The target is a bacterial ferrous iron transporter FeoA-like domain-containing protein.

Target sequence: MVSLNHLTSGAQGRLVRLGGDRAFRRRLMELGLLPGTPVRLVRRAELGGVLEIEVRRSRLTVRLAEAAEVFVVAAE

Starting binder: SMTKREYIEETIEMYLERYKERKSKSFSEVVEQIQGFLAIVQKKGILENLEGEISEEEIAELVSYDSLEETYERILNQ

Structure prediction before any mutation:
Amino acid sequence: MVSLNHLTSGAQGRLVRLGGDRAFRRRLMELGLLPGTPVRLVRRAELGGVLEIEVRRSRLTVRLAEAAEVFVVAAE
Amino acid sequence: SMTKREYIEETIEMYLERYKERKSKSFSEVVEQIQGFLAIVQKKGILENLEGEISEEEIAELVSYDSLEETYERILNQ
């Protein structure tokens, strides 16, 4: 289990745990990020301090501080 | 310092709150999703990084149809 910050670009994982507080977890749930959700790291925007991820068929931008609280396991 | 039980209960609540808001699946389909995900969590040893103890039987009870129905009723009454 690693945080979303530690995936390589193009890697796919499955969300297994959300850290942070309850408000943070609720906000991610509203974006469709539930435990069990497949996610793929599309790219890092180094200057903006964000990651772009693909969830189902949508692209989402996540701040690095938030990504540190998203834990995944490798899909394969 | 989340406990194993807290993790499972919060996971259940997230699924059921989503069900409350979207109804894209039947309740029984959501029950199967919860049970399937937590079976994977147990098999992959994800709970090992959490505090406390919980047995397989306790997990099965928490995700039983009847228990999930009671939890959902509590969510609706909030």

All structures and binding effects here are computer predictions, not measurements.

The first step is R18→M, in the binder's first helix, and the predicted interaction with the target is about the same. R18 hydrogen-bonds to the backbone of target M29 and rests against target L34. Methionine gives up the hydrogen bond but lies against both residues, which may be an even trade. The starting binder remains the template, meaning the best design so far, on which each swap is made.

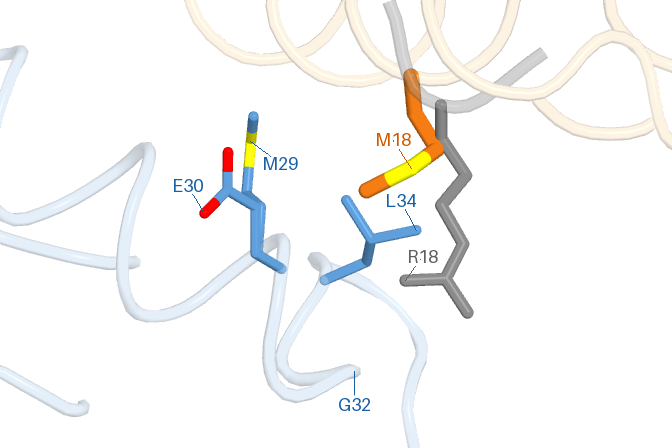
R18→M beside target M29, E30 and L34, with the old side chain in gray, the new one in orange and target residues in blue. Here and below, any dashes link polar atoms that lie close in one sampled model; only those that persist from model to model count as bonds in the text.

Introduce R18→Y instead and you get no real shift in predicted binding. Tyrosine also replaces the hydrogen bond with packing against target M29, and keeps the contact with L34. That bond looks replaceable, and the template stays as it is.

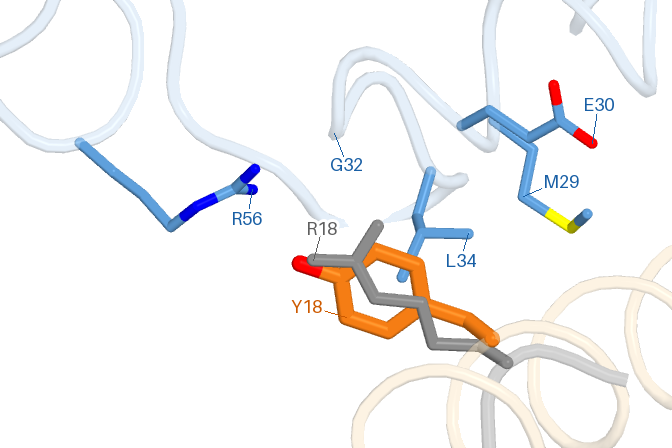
R18→Y with target M29, L34 and R56.

The F37→L variant, altered in the second helix, is predicted to bind less tightly than the template. F37 sits against target V16, P35 and G36, a largely nonpolar patch. With leucine, the binder has no reliable placement on the target, so there are no new contacts to read. A smaller, branched side chain probably cannot cover this patch as a flat ring does, and F37 stays.

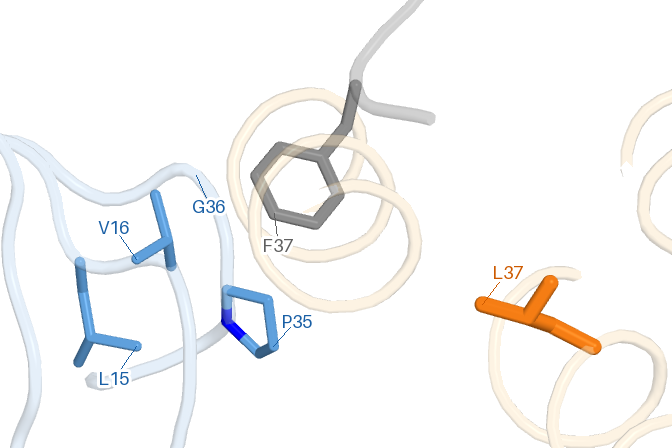
F37→L laid onto the earlier design's pose, with target V16, P35 and G36.

The I54→L variant is expected to engage the target about as strongly as the template. Neither side chain makes a lasting target contact from this binder loop, which fits the result. The swap is not kept.

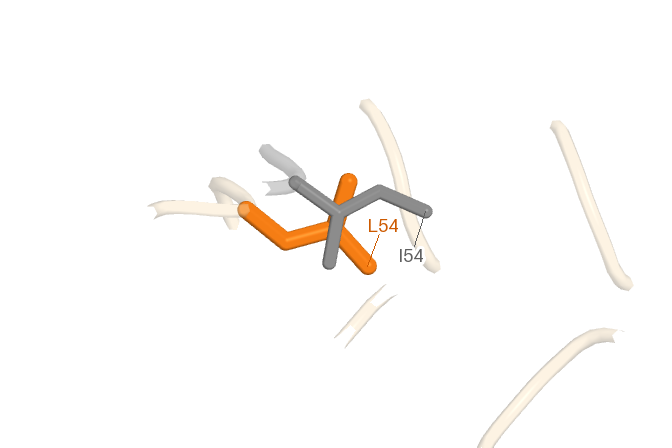
I54→L, with no target residue close enough to draw.

If the binder undergoes Y7→E, the complex is predicted to form less readily. From the first helix, Y7 hydrogen-bonds to the backbone of target V16 and leans on target R17. Glutamate might seem a good partner for that arginine, but the variant's docking is uncertain. It lacks both the ring and the hydroxyl donor, which may be why. The template keeps Y7.

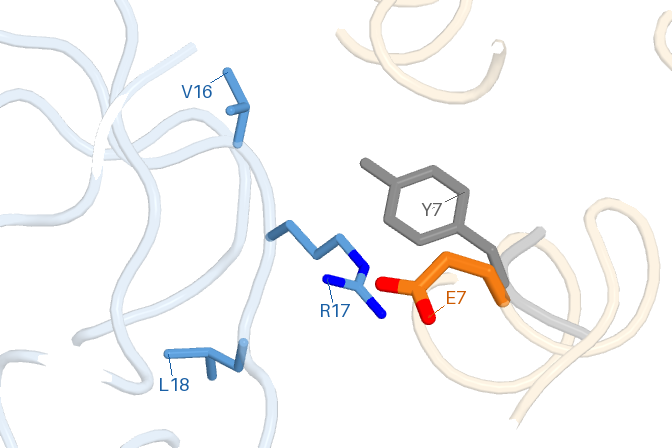
Y7→E next to target V16, R17 and L18.

As far as predicted binding goes, E10→K is highly detrimental. E10, also in the first helix, forms a salt bridge with target R25, while the lysine variant finds no convincing bound position. Reversing the charge likely turns attraction into repulsion, and the swap is dropped.

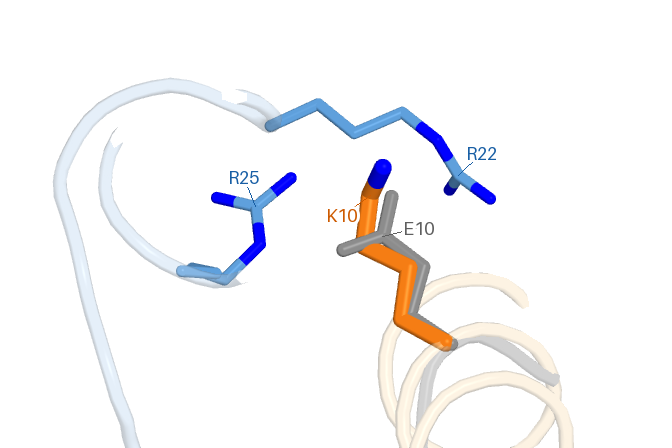
E10→K laid onto the earlier design's pose, with target R22 and R25.

With E10→W, the modelled interaction suffers. Again the binder cannot be placed with confidence. Tryptophan brings no positive charge, so the two swaps together suggest that losing the salt bridge to target R25 is costly in itself. E10 stays.

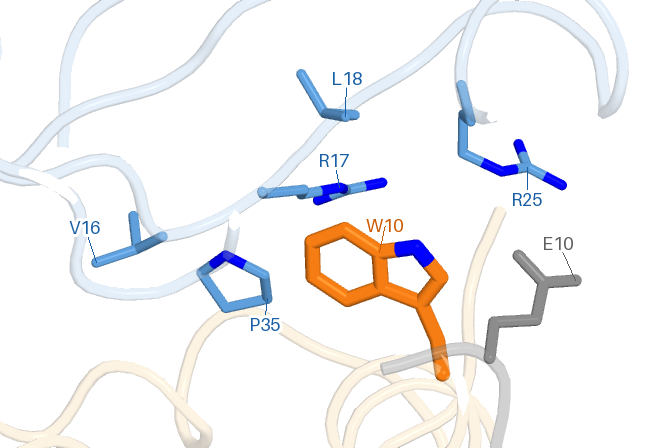
E10→W among target R17, L18, R25 and P35.

Make the swap M14→L and computed binding hardly moves. M14 reaches from the first helix to target L18, M29, L34 and P35. Leucine keeps only P35 from that group and picks up target R25. Methionine's particular nonpolar contacts seem dispensable, though the template is unchanged.

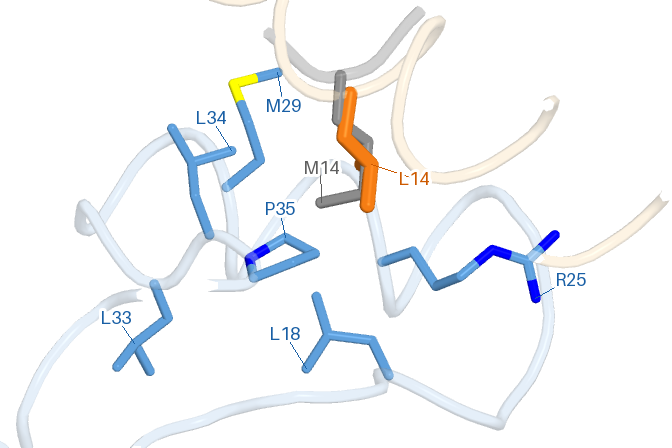
M14→L with target L18, R25, M29, L34 and P35.

The R5→K variant is predicted to bind about as tightly as the template. The swap preserves the charge at a first-helix position where neither residue steadily touches the target. It is not carried forward.

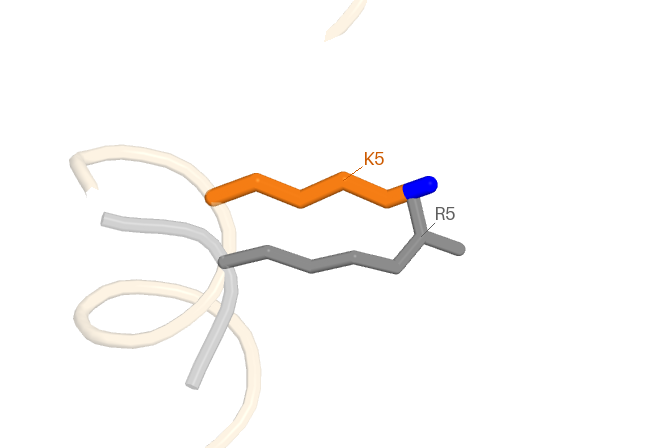
R5→K, with no target residue near enough to show.

In the prediction, the I40→W variant engages the target far more strongly than the template. I40, in the second helix, has no consistent target contact, whereas tryptophan reaches target R14 and V16. Its broad ring suits both a valine and the long stem of an arginine, so the gain plausibly comes from covering more surface. Elsewhere, binder M2 meets target R17, while binder M14, E17 and F37 lose touch with target L34, M29 and V16, respectively. This variant becomes the template.

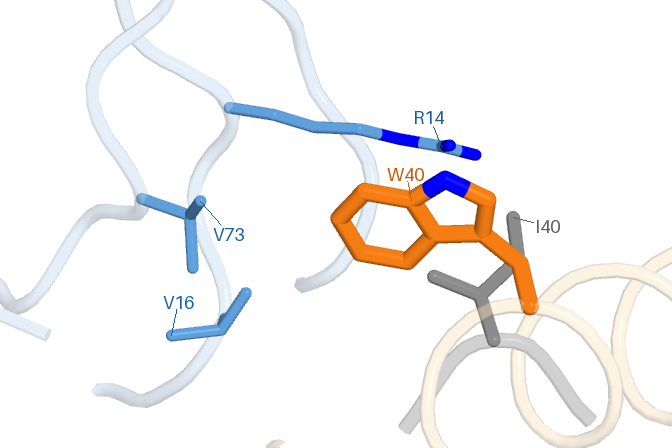
I40→W with target R14, V16 and V73.

If this template undergoes R18→H, the complex is expected to form more readily. In the W40 design, binder R18 touches target L34 but also lies near the positive charge of target R56. Histidine, smaller and mostly uncharged, keeps the L34 contact, and binder Y15 and K44 gain packing against target P35 and E76, respectively. Relief of repulsion may contribute. Yet uncharged methionine and tyrosine made no difference on the starting binder, so histidine's shape or the changed template probably matters too. H18 joins W40 in the template.

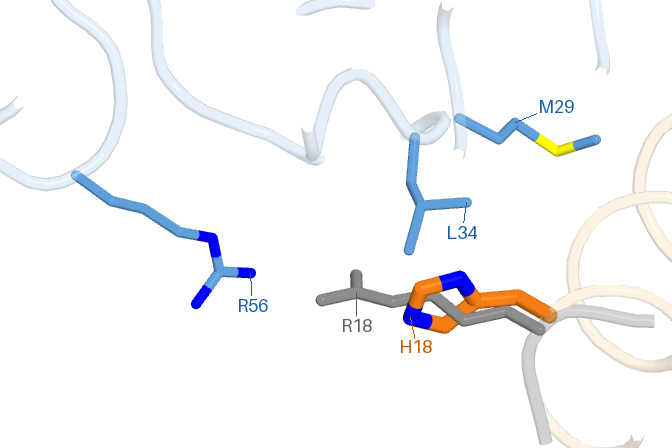
R18→H near target M29, L34 and R56.

For predicted binding, Y7→S is very harmful. Y7 here lies against target V16 and R17 and still hydrogen-bonds to the V16 backbone. With serine, no dependable bound arrangement emerges. Serine has a hydroxyl but is probably too short to deliver it, and like glutamate it offers no ring. Y7 is retained.

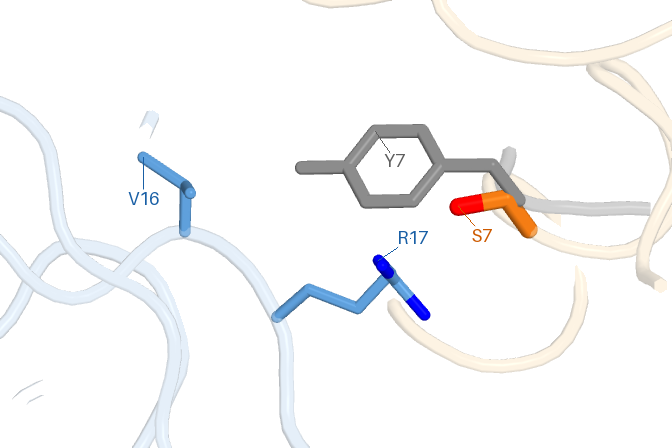
Y7→S beside target V16 and R17.

The computed interaction weakens with Y15→W. Y15, in the first helix, both presses against target P35 and hydrogen-bonds to its backbone. Tryptophan keeps the bond but loses the packing, and binder K44 loses its packing and salt bridge with target E76. The bulkier ring may fit poorly against the proline, and the swap is set aside.

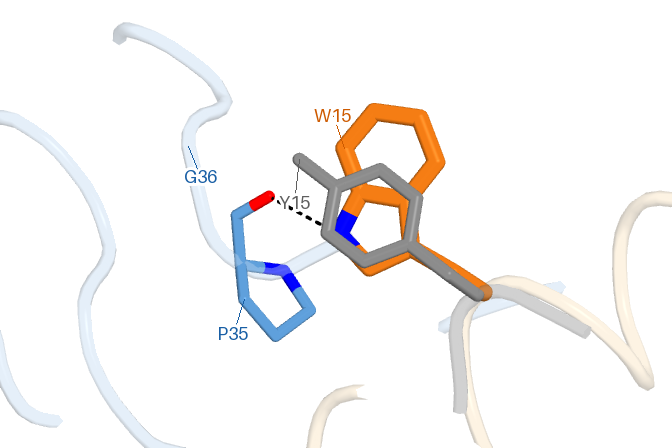
Y15→W with target P35 and G36.

Introduce M14→D and you get an improvement in predicted binding. Methionine in this template touches target L18, M29 and P35. Aspartate keeps M29, and both packs against target R25 and forms a salt bridge with it. Binder E10 also settles against R25, and binder H18 against M29. A second acid at that arginine seems to outweigh the losses, which include binder T11's contact with P35 and binder K44's with target E76. The template now carries D14, H18 and W40.

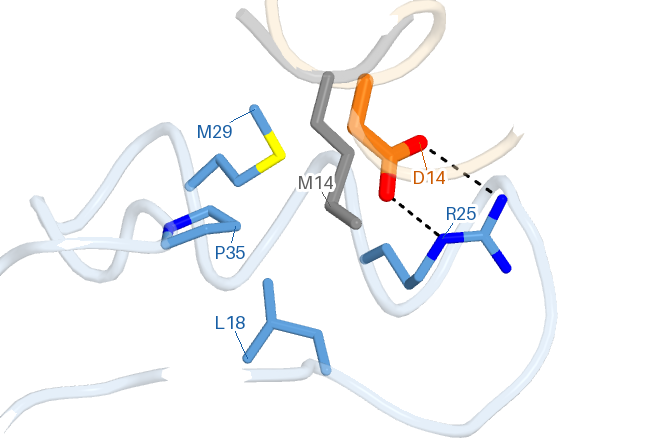
M14→D with target L18, R25, M29 and P35.

The H18→L variant is predicted to bind less tightly than the template. Leucine touches target M29 and L34 just as histidine does, and adds target E30. These contacts do not readily explain the decline. H18 stays.

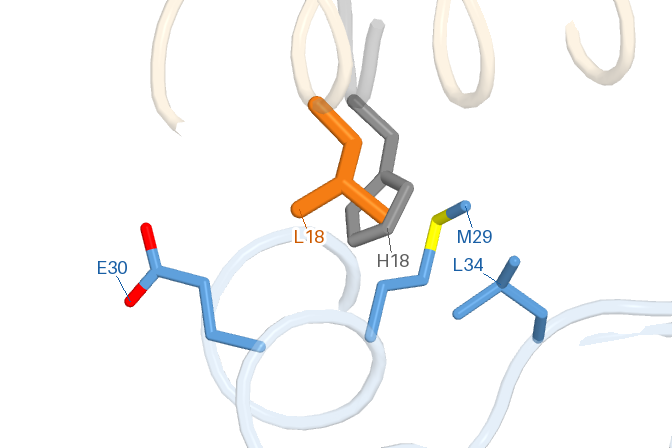
H18→L beside target M29, E30 and L34.

As modelled, the Y15→E variant engages the target about as strongly as the template. Glutamate loses the hydrogen bond to target P35 but still rests against it. Binder E17 loses a salt bridge with target R26, and binder W40 its contact with target V73, at no evident cost. Taken with Y15→W, this suggests that fitting against the proline matters more than bonding to its backbone. The template keeps Y15.

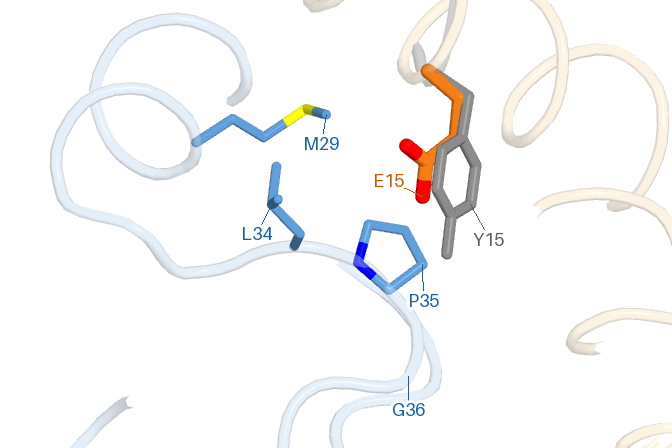
Y15→E with target M29, L34, P35 and G36.

If the binder's own R22, in the first helix, undergoes R22→D, the complex is predicted to form about as readily. The arginine only grazes target E30, and aspartate has no lasting contact. New contacts appear elsewhere, including a salt bridge from binder E10 to target R17, but they bring no clear benefit and the swap is not kept.

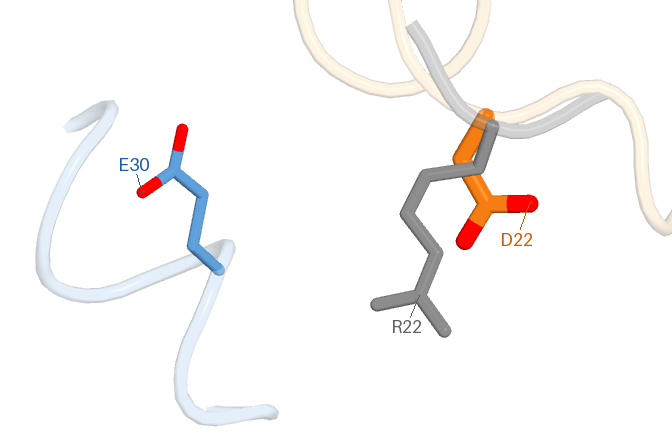
The binder's R22→D with target E30.

As far as computed binding goes, D14→W is severely detrimental. Tryptophan spreads across target L15, R17, L18, M29, L33, L34 and P35, and hydrogen-bonds to the L33 backbone. But aspartate's salt bridge with target R25 is gone, as is binder E10's packing against that arginine. Methionine and leucine also lack the bridge, so the difficulty of accommodating such a large ring may add to the cost. A longer list of contacts need not mean a better fit, and D14 stays.

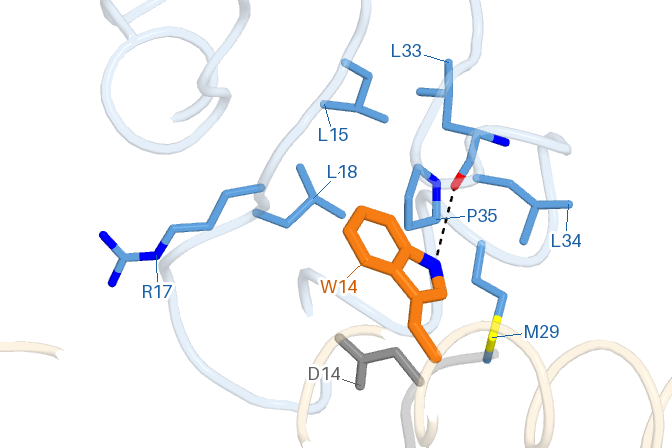
D14→W among target L15, R17, L18, M29, L33, L34 and P35.

The best design overall combines I40→W, R18→H and M14→D. It is predicted to bind far better than the starting binder, with a confidently modelled interface.

Final binder: SMTKREYIEETIEDYLEHYKERKSKSFSEVVEQIQGFLAWVQKKGILENLEGEISEEEIAELVSYDSLEETYERILNQ

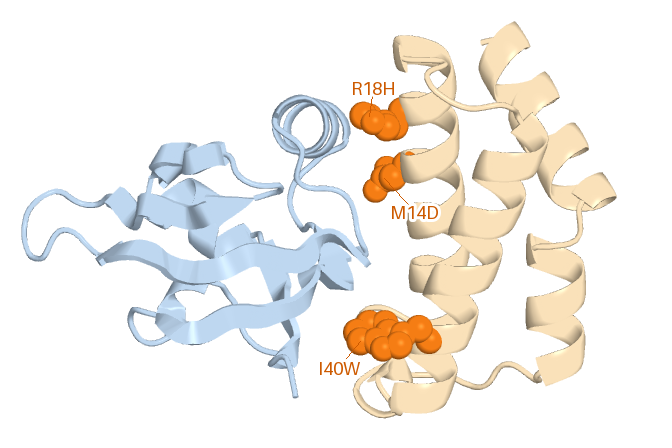
The whole final complex, with the target in pale blue, the binder in pale orange and the changed side chains D14, H18 and W40 as orange spheres.

So what does this target want? The predictions favor aromatic side chains around target V16. Binder Y7 bonds to its backbone and lies along target R17, binder F37 covers V16, P35 and G36, and binder W40 spans target R14, V16 and V73. They also favor acids facing the target's arginine-rich helix. Binder E10 and D14 share target R25, while binder E13 and E17 pair with target R22 and R26, though neither of those two acids is tested by a swap. Against target M29 and L34, histidine is the preferred residue among those tried at binder position 18. Position 15 appears to need a side chain that sits against target P35, as tyrosine and glutamate both do.

The predictions argue against removing the rings at binder positions 7 and 37, replacing H18 with leucine, or giving up the acid at position 10, above all for a positive charge. They reward bulk selectively: tryptophan helps at position 40, where isoleucine makes no steady contact, but is best avoided at positions 10, 14 and 15, where it displaces side chains that already engage the target.